The target is an arylesterase from Pseudomonadota.

Target sequence: MIKTKSLLLCVLFFLVCSKINADDRIMIFGDSLSSAYGIDRHDGWVELLRKKLKEKKIKAKVINKSISGETTAGGVRRIEKALESINPTVVILELGANDGLRGLSIKTMMFNLRKMVEKIKQKGGKCLLVGIRIPPNYGPVYAENFSNAFSLIASETNSNYIPTLLVGFETDPSFFLSDQIHPNEAAQKIILATVWDALSVMLTN

Starting binder sequence: MSPEAKYAFFTLRYALAKNPDPEDIELLKKYMRGNDDPNSPASKVFKKYFKQFAKVYKDKDKNGFPILSL

In silico complex, binder last:
């Protein structure tokens, strides 16, 4: 009887402690748009997100698992290990741009994106799916189908959705590195604002 | 559509960064909107700026075109 009451108090204390300390863990799972490619990492939008969370007094950990050049196929191969290691409450899934730039199968990209979102949700995480637009000179049908793939997957999986990170600067060369494909330091604050509008409503605090 | 046509948007953005002649920009926009005669003014302007744009890339495919990667 005494040991049973002591066990019940330990279980209740453990449950209460879990509630009090249930901070968000935000995993960024993307390509060079999220890895701060070609700029100082401290100027990257992921680091700016960390600063914004601190300024807002939101207790959340941010883990960046982005790899420059990554495809949705590459993402599928490594996401399960990342989910097990990090146990994220929110995943920002920012892959597909390299699939599009290489003209890869949209059907295969969609299969890979669905698989990753399903694995995120199976681990109890929320997904913020980030799309990208491909220029219409790739073929207007391909470009439209590519864009629609992201919105379709977000709808099918009940995931939050950003159509593109490049909103507000996509046509302005002053926001890109000399290669005219990678966003520069000045673009990072604009990217952060776009992400924050979608991410902030997904946080527990 | 020619193999270099997929670079039309990035070539236009590159040319805008170089402070080009406004006529060149309008010809690049015309090229981006559709295939053109390879001898047209739009195609000639595109090829000029595409050669410059391509030089910023070390990695090229088997046909000599830049490999775009994010």

Every structure and every change in binding described here is computed, not measured.

## Round 1: A5I/R13V

The modeled complex suggests that A5I/R13V greatly loosens binding compared with the starting design, our reference. The variant cannot be placed reliably. In the reference, both positions lie on the binder's first helix. Ala5 hydrogen-bonds through its backbone to target Asn137, while Arg13 bonds to the backbones of target Glu170 and Gln180 and rests against Pro173 and Phe176. Valine is short and has no polar tip, so losing arginine is a plausible cause, though Ile5 may contribute.

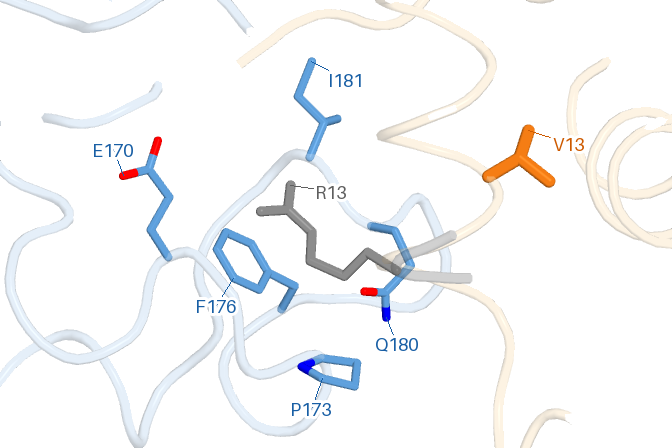
R13V laid onto the reference pose, with the old side chain gray, the new one orange, and target residues including Glu170, Phe176 and Gln180 blue. Here and below, any dashes link polar atoms that lie close in one sampled model; only those that persist from model to model count as bonds in the text.

## Round 2: A17S/L68Y

The A17S/L68Y variant's predicted affinity sinks below the reference. Ser17 touches target Pro173, just as alanine does. In the binder's tail, however, Leu68 lies against target Leu101, whereas Tyr68 meets Ile181 instead. The first helix also trades contacts, losing the bond from Lys6 to target Asn137 and picking up target Ile134 through Phe9. Perhaps the larger ring disturbs how the binder sits, but we cannot separate the mutations.

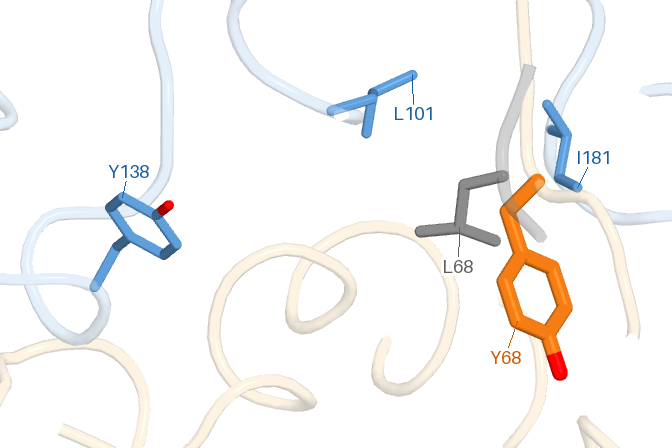
L68Y beside target Leu101, Tyr138 and Ile181.

## Round 3: K6Y/A8L/F53H

Predicted binding after K6Y/A8L/F53H is much weaker, with no dependable arrangement of the two proteins. In the reference, binder Lys6 leans on target Tyr138 and Ala8 sits against Asn137. Phe53, on the third helix, only grazes target Asp179. A rigid ring and a bulkier neighbor may crowd the first helix against the target, although His53 could matter too.

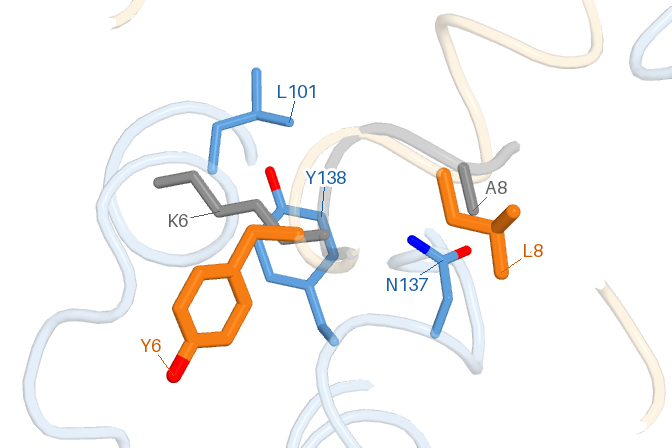
K6Y and A8L laid onto the reference pose near target Leu101, Asn137 and Tyr138.

## Round 4: A5H/F53D/S69Q

It would seem that A5H/F53D/S69Q leaves predicted affinity far lower, and the binder's position is uncertain. Ala5 and Ser69 bond to target Asn137 and His182 through their backbones, which larger side chains could displace. Asp53 also brings a negative charge close to target Asp179, where repulsion is conceivable. None of these explanations is tested alone.

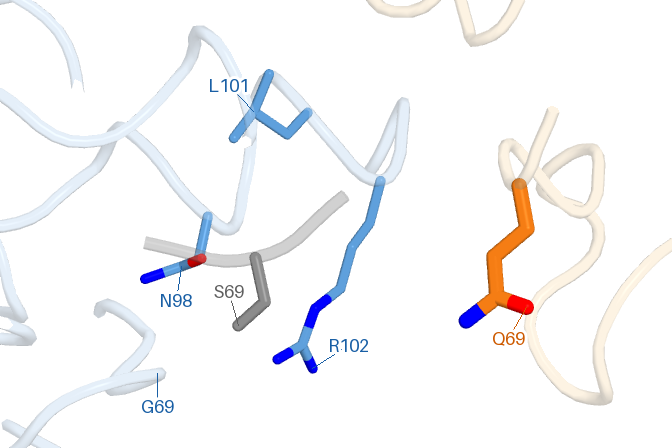
S69Q laid onto the reference pose near target Gly69, Asn98, Leu101 and Arg102.

## Round 5: A8Y/Y14T/L16I

The modeled complex with A8Y/Y14T/L16I is likely far looser than the reference, and its geometry is unreliable. Tyr8 puts a large ring where alanine meets target Asn137. The other mutations replace Tyr14, which brushes target Gln180, and Leu16, which rests on Pro173. Threonine and isoleucine both branch close to the backbone and suit helices less well, so crowding and a less stable first helix are both possible.

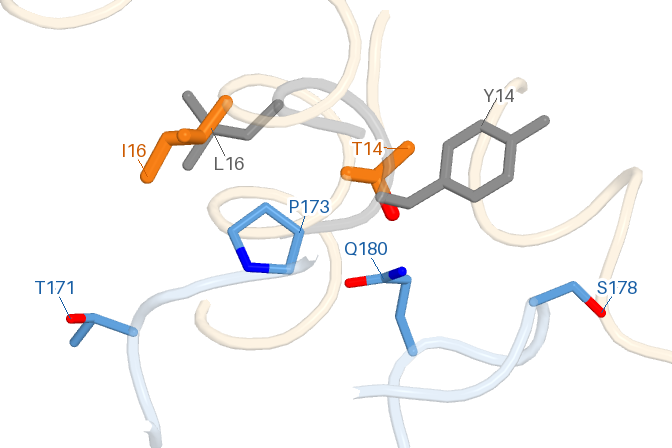
L16I and Y14T with target Thr171, Pro173, Ser178 and Gln180.

## Round 6: A5I/R13K/L70F

The model suggests that A5I/R13K/L70F loosens binding. Ile5 loses the backbone bond to target Asn137. Lys13 keeps target Phe176 and Gln180 but gives up Glu170 and Pro173, suggesting that positive charge alone cannot replace arginine's broad, hydrogen-bonding tip.

At the binder's very end, Phe70 preserves leucine's backbone bonds to target Ser32, Gly69 and Asn98. It reaches Ala97 and Ile132 but leaves His182, and binder Leu68 slips off target Leu101. The ring evidently fits in the model, though whether it helps is unknown.

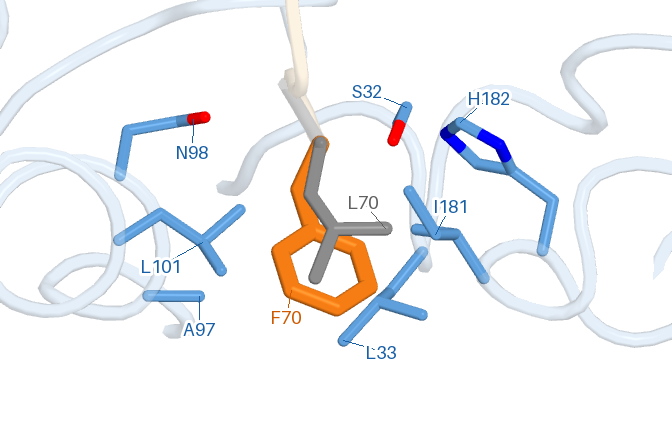
L70F among target Ser32, Leu33, Ala97, Asn98, Leu101, Ile181 and His182.

## Round 7: F10W/L16F/F53I

The F10W/L16F/F53I variant's computed affinity falls far below the reference, and no trustworthy placement emerges. Binder Phe10 normally nestles among target Leu101, Pro135 and Ile181, a hydrophobic patch that may lack room for tryptophan. Phe16 adds bulk beside target Pro173, and Ile53 removes a ring at the edge of the interface. Keeping side chains hydrophobic is apparently not enough.

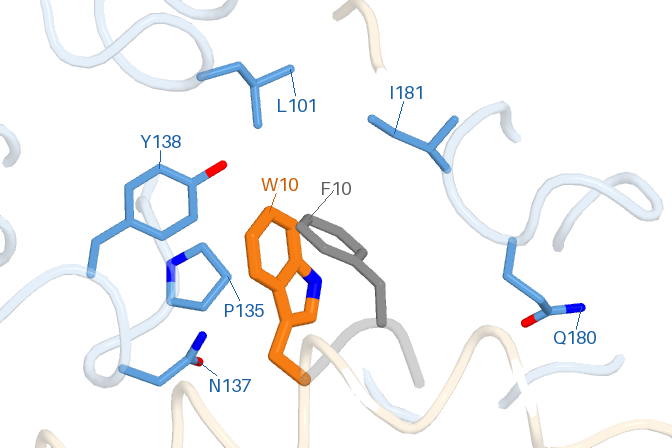
F10W laid onto the reference pose near target Leu101, Pro135, Tyr138 and Ile181.

## Round 8: Y7R/F10L/L70I

Binding after Y7R/F10L/L70I is predicted to be much weaker, without a credible bound structure. Binder Tyr7 only skims target Asn137, but Phe10 and Leu70 both engage target Leu101 and Ile181. Leucine may underfill the space at position 10, while isoleucine's branching may distort the backbone bonds at position 70. Together with the previous round, this hints that shape matters on this patch.

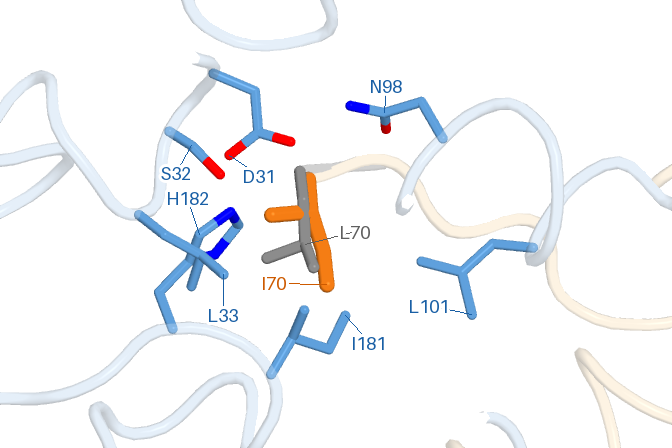
L70I with target Asp31, Ser32, Leu33, Asn98, Leu101, Ile181 and His182.

## Round 9: L16Q/V56K

It would seem that L16Q/V56K leaves predicted affinity higher, so this becomes the reference. Gln16 rests on target Pro173 as leucine does. On the third helix, Val56 grazes target Ser178 and Asp179, while Lys56 has no lasting contact. Target Asn137 now bonds to the backbone of binder Met32 instead of Ala5 and Lys6. These contacts do not clearly explain the gain, though polar side chains may suit the rim, and lysine may complement nearby Asp179.

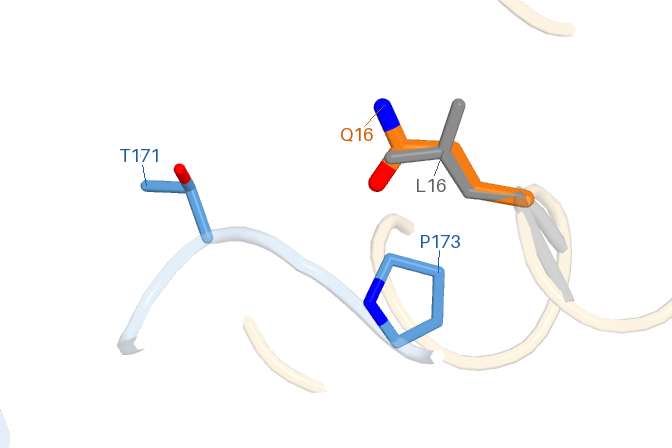
L16Q beside target Thr171 and Pro173.

## Round 10: Y14D/M32L/F53V

The complex bearing Y14D/M32L/F53V is predicted to be far looser than the new reference. Asp14 still touches target Gln180. On the second helix, Leu32 lies against target Pro136 and Asn137 but loses the backbone bond, and Val53 gives up phenylalanine's light contact with Asp179 and Ile181. New bonds from binder Ala5 to target Asn137 and Lys56 to Ser178 do not compensate. Asp14's charge near an acidic target loop may add to the cost.

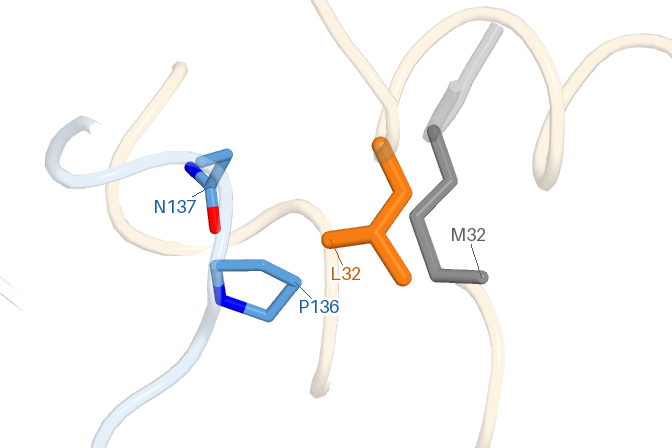
M32L beside target Pro136 and Asn137.

## Round 11: K6R/Y14V/A17V

Modeling suggests that K6R/Y14V/A17V sharply loosens binding, leaving the binder's location unresolved. In the reference, Lys6 meets target Tyr138, Tyr14 meets Gln180, and Ala17 meets Pro173. Arginine preserves the charge, but the valines remove a ring at one site and add bulk at another. They may also weaken the helix that presents Phe10 and Arg13.

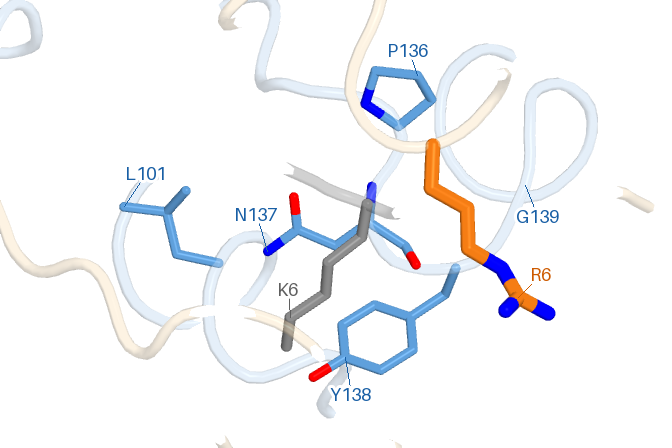
K6R near target Leu101, Pro136, Asn137, Tyr138 and Gly139.

## Round 12: R13H/F53M/S69M

The R13H/F53M/S69M variant's modeled affinity drops far below the reference, with no convincing fit. His13 is probably too short to bridge target Glu170 and Gln180 as arginine does. Met69 lacks the hydroxyl that lets serine bond to target Asn98 in this reference, and Met53 removes the ring near Ile181. The lost hydrogen bonds offer a reasonable, if untested, explanation.

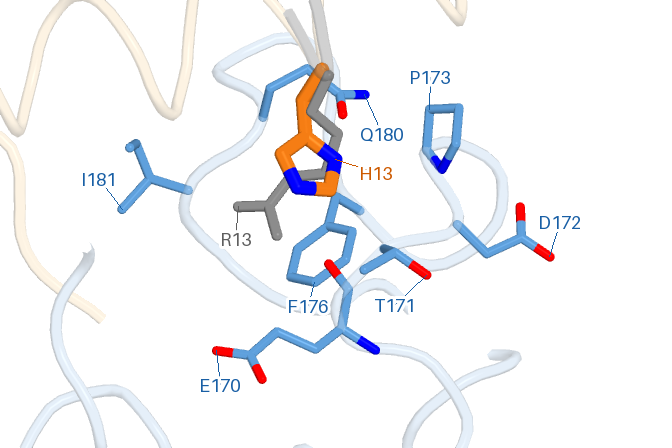
R13H laid onto the reference pose near target Glu170, Pro173, Phe176 and Gln180.

## Round 13: M1P/S2P/D36Y

Computed binding after M1P/S2P/D36Y is stronger, and all three mutations carry forward. Pro1, like methionine, just brushes target Asn137, and position 2 stays clear of the target. In a binder loop, Asp36 has no lasting contact, whereas the longer Tyr36 hydrogen-bonds to Asn137. Meanwhile binder Ala8 loses touch with that residue. The new bond is the most visible explanation, but the prolines may also help by stiffening the start of the chain.

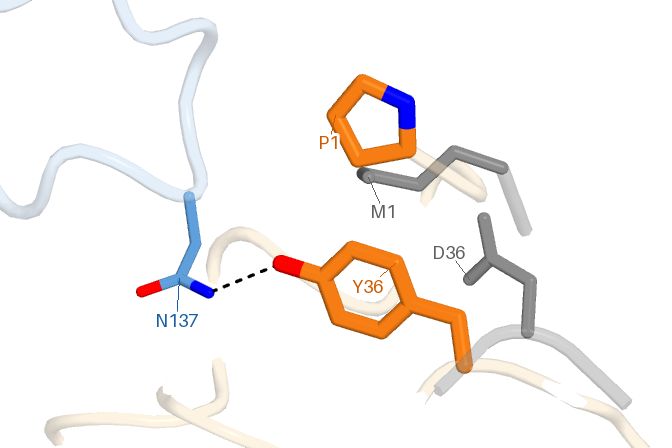
M1P and D36Y with target Asn137.

## Round 14: M32D/F53W/Y57V

It would seem that M32D/F53W/Y57V raises predicted affinity, making this our reference. Asp32 keeps the backbone bond to target Asn137. Where Phe53 makes only glancing contact, Trp53 lies against target Ile181 and hydrogen-bonds to the backbone of Asp179. Tyr57 supplies such a bond in the previous design, while Val57 settles against Ile181.

Tryptophan thus appears to take over tyrosine's role, combining a hydrogen-bond donor with a broad hydrophobic face, and valine may make room for it. Binder Arg13 gains a bond to target Gln180, although Phe9 leaves target Thr171 and Phe10 leaves Leu101. The credit belongs to the combination.

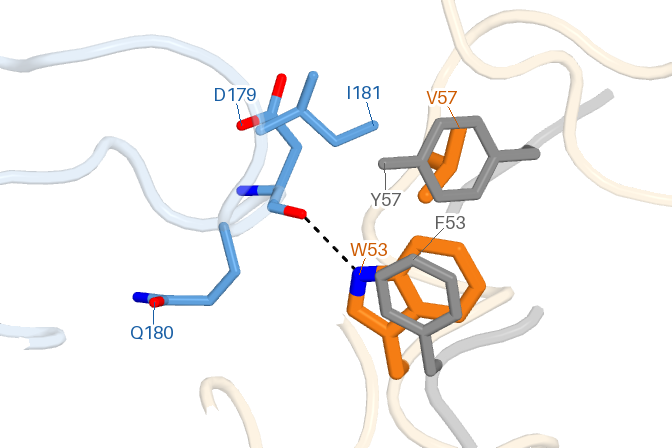
F53W and Y57V beside target Asp179, Gln180 and Ile181.

## Round 15: R13Y/D32L/L68D

The modeled complex with R13Y/D32L/L68D is likely much looser than the reference, and its arrangement is doubtful. Tyrosine cannot readily reproduce Arg13's bonds to target Glu170 and Gln180. Asp68 places a charge where leucine covers hydrophobic target Leu101 and Ile181. Leu32 may also forfeit the bond to target Asn137, as it does in round 10. Any of these could contribute.

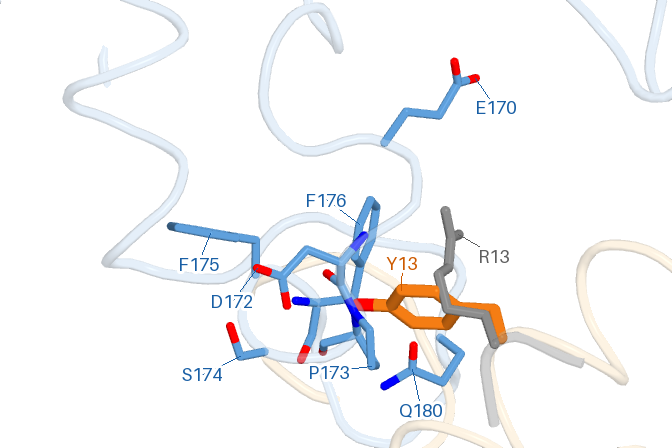
R13Y laid onto the reference pose near target Glu170, Pro173, Phe176 and Gln180.

## What the target asks of a binder

The best design comes from round 14 and carries M1P/S2P/L16Q/M32D/D36Y/F53W/V56K/Y57V. Its interface is modeled with confidence, and it is predicted to bind far better than the starting design.

Final binder sequence: PPPEAKYAFFTLRYAQAKNPDPEDIELLKKYDRGNYDPNSPASKVFKKYFKQWAKKVKDKDKNGFPILSL

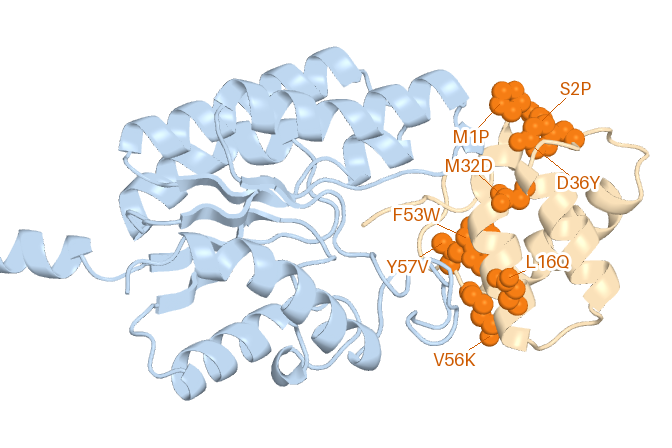
The final complex, with the target pale blue, the binder pale orange, and side chains that differ from the start as orange spheres.

The predictions favor keeping the central contacts intact. On the first helix, that means arginine at 13 to bridge target Glu170 and Gln180, and phenylalanine at 10 against Pro135 and Ile181. In the tail, it means leucines at 68 and 70 over target Leu101 and Ile181, with Ser69 bonding to Asn98. The backbone of Leu70 should stay within reach of target Ser32, Gly69 and Asn98.

The predicted gains come around this center: polar Gln16 and Lys56 at the rim, Tyr36 and the backbone of Asp32 bonding to target Asn137, and Trp53 with a small hydrophobic Val57 beside target Asp179 and Ile181.

Because every round changes several residues, the warnings are tentative. The predictions disfavor replacing Arg13, enlarging Ala5 or Ala8, adding valine, threonine or isoleucine along the first helix, shrinking position 53, and putting charge against the target's hydrophobic patch.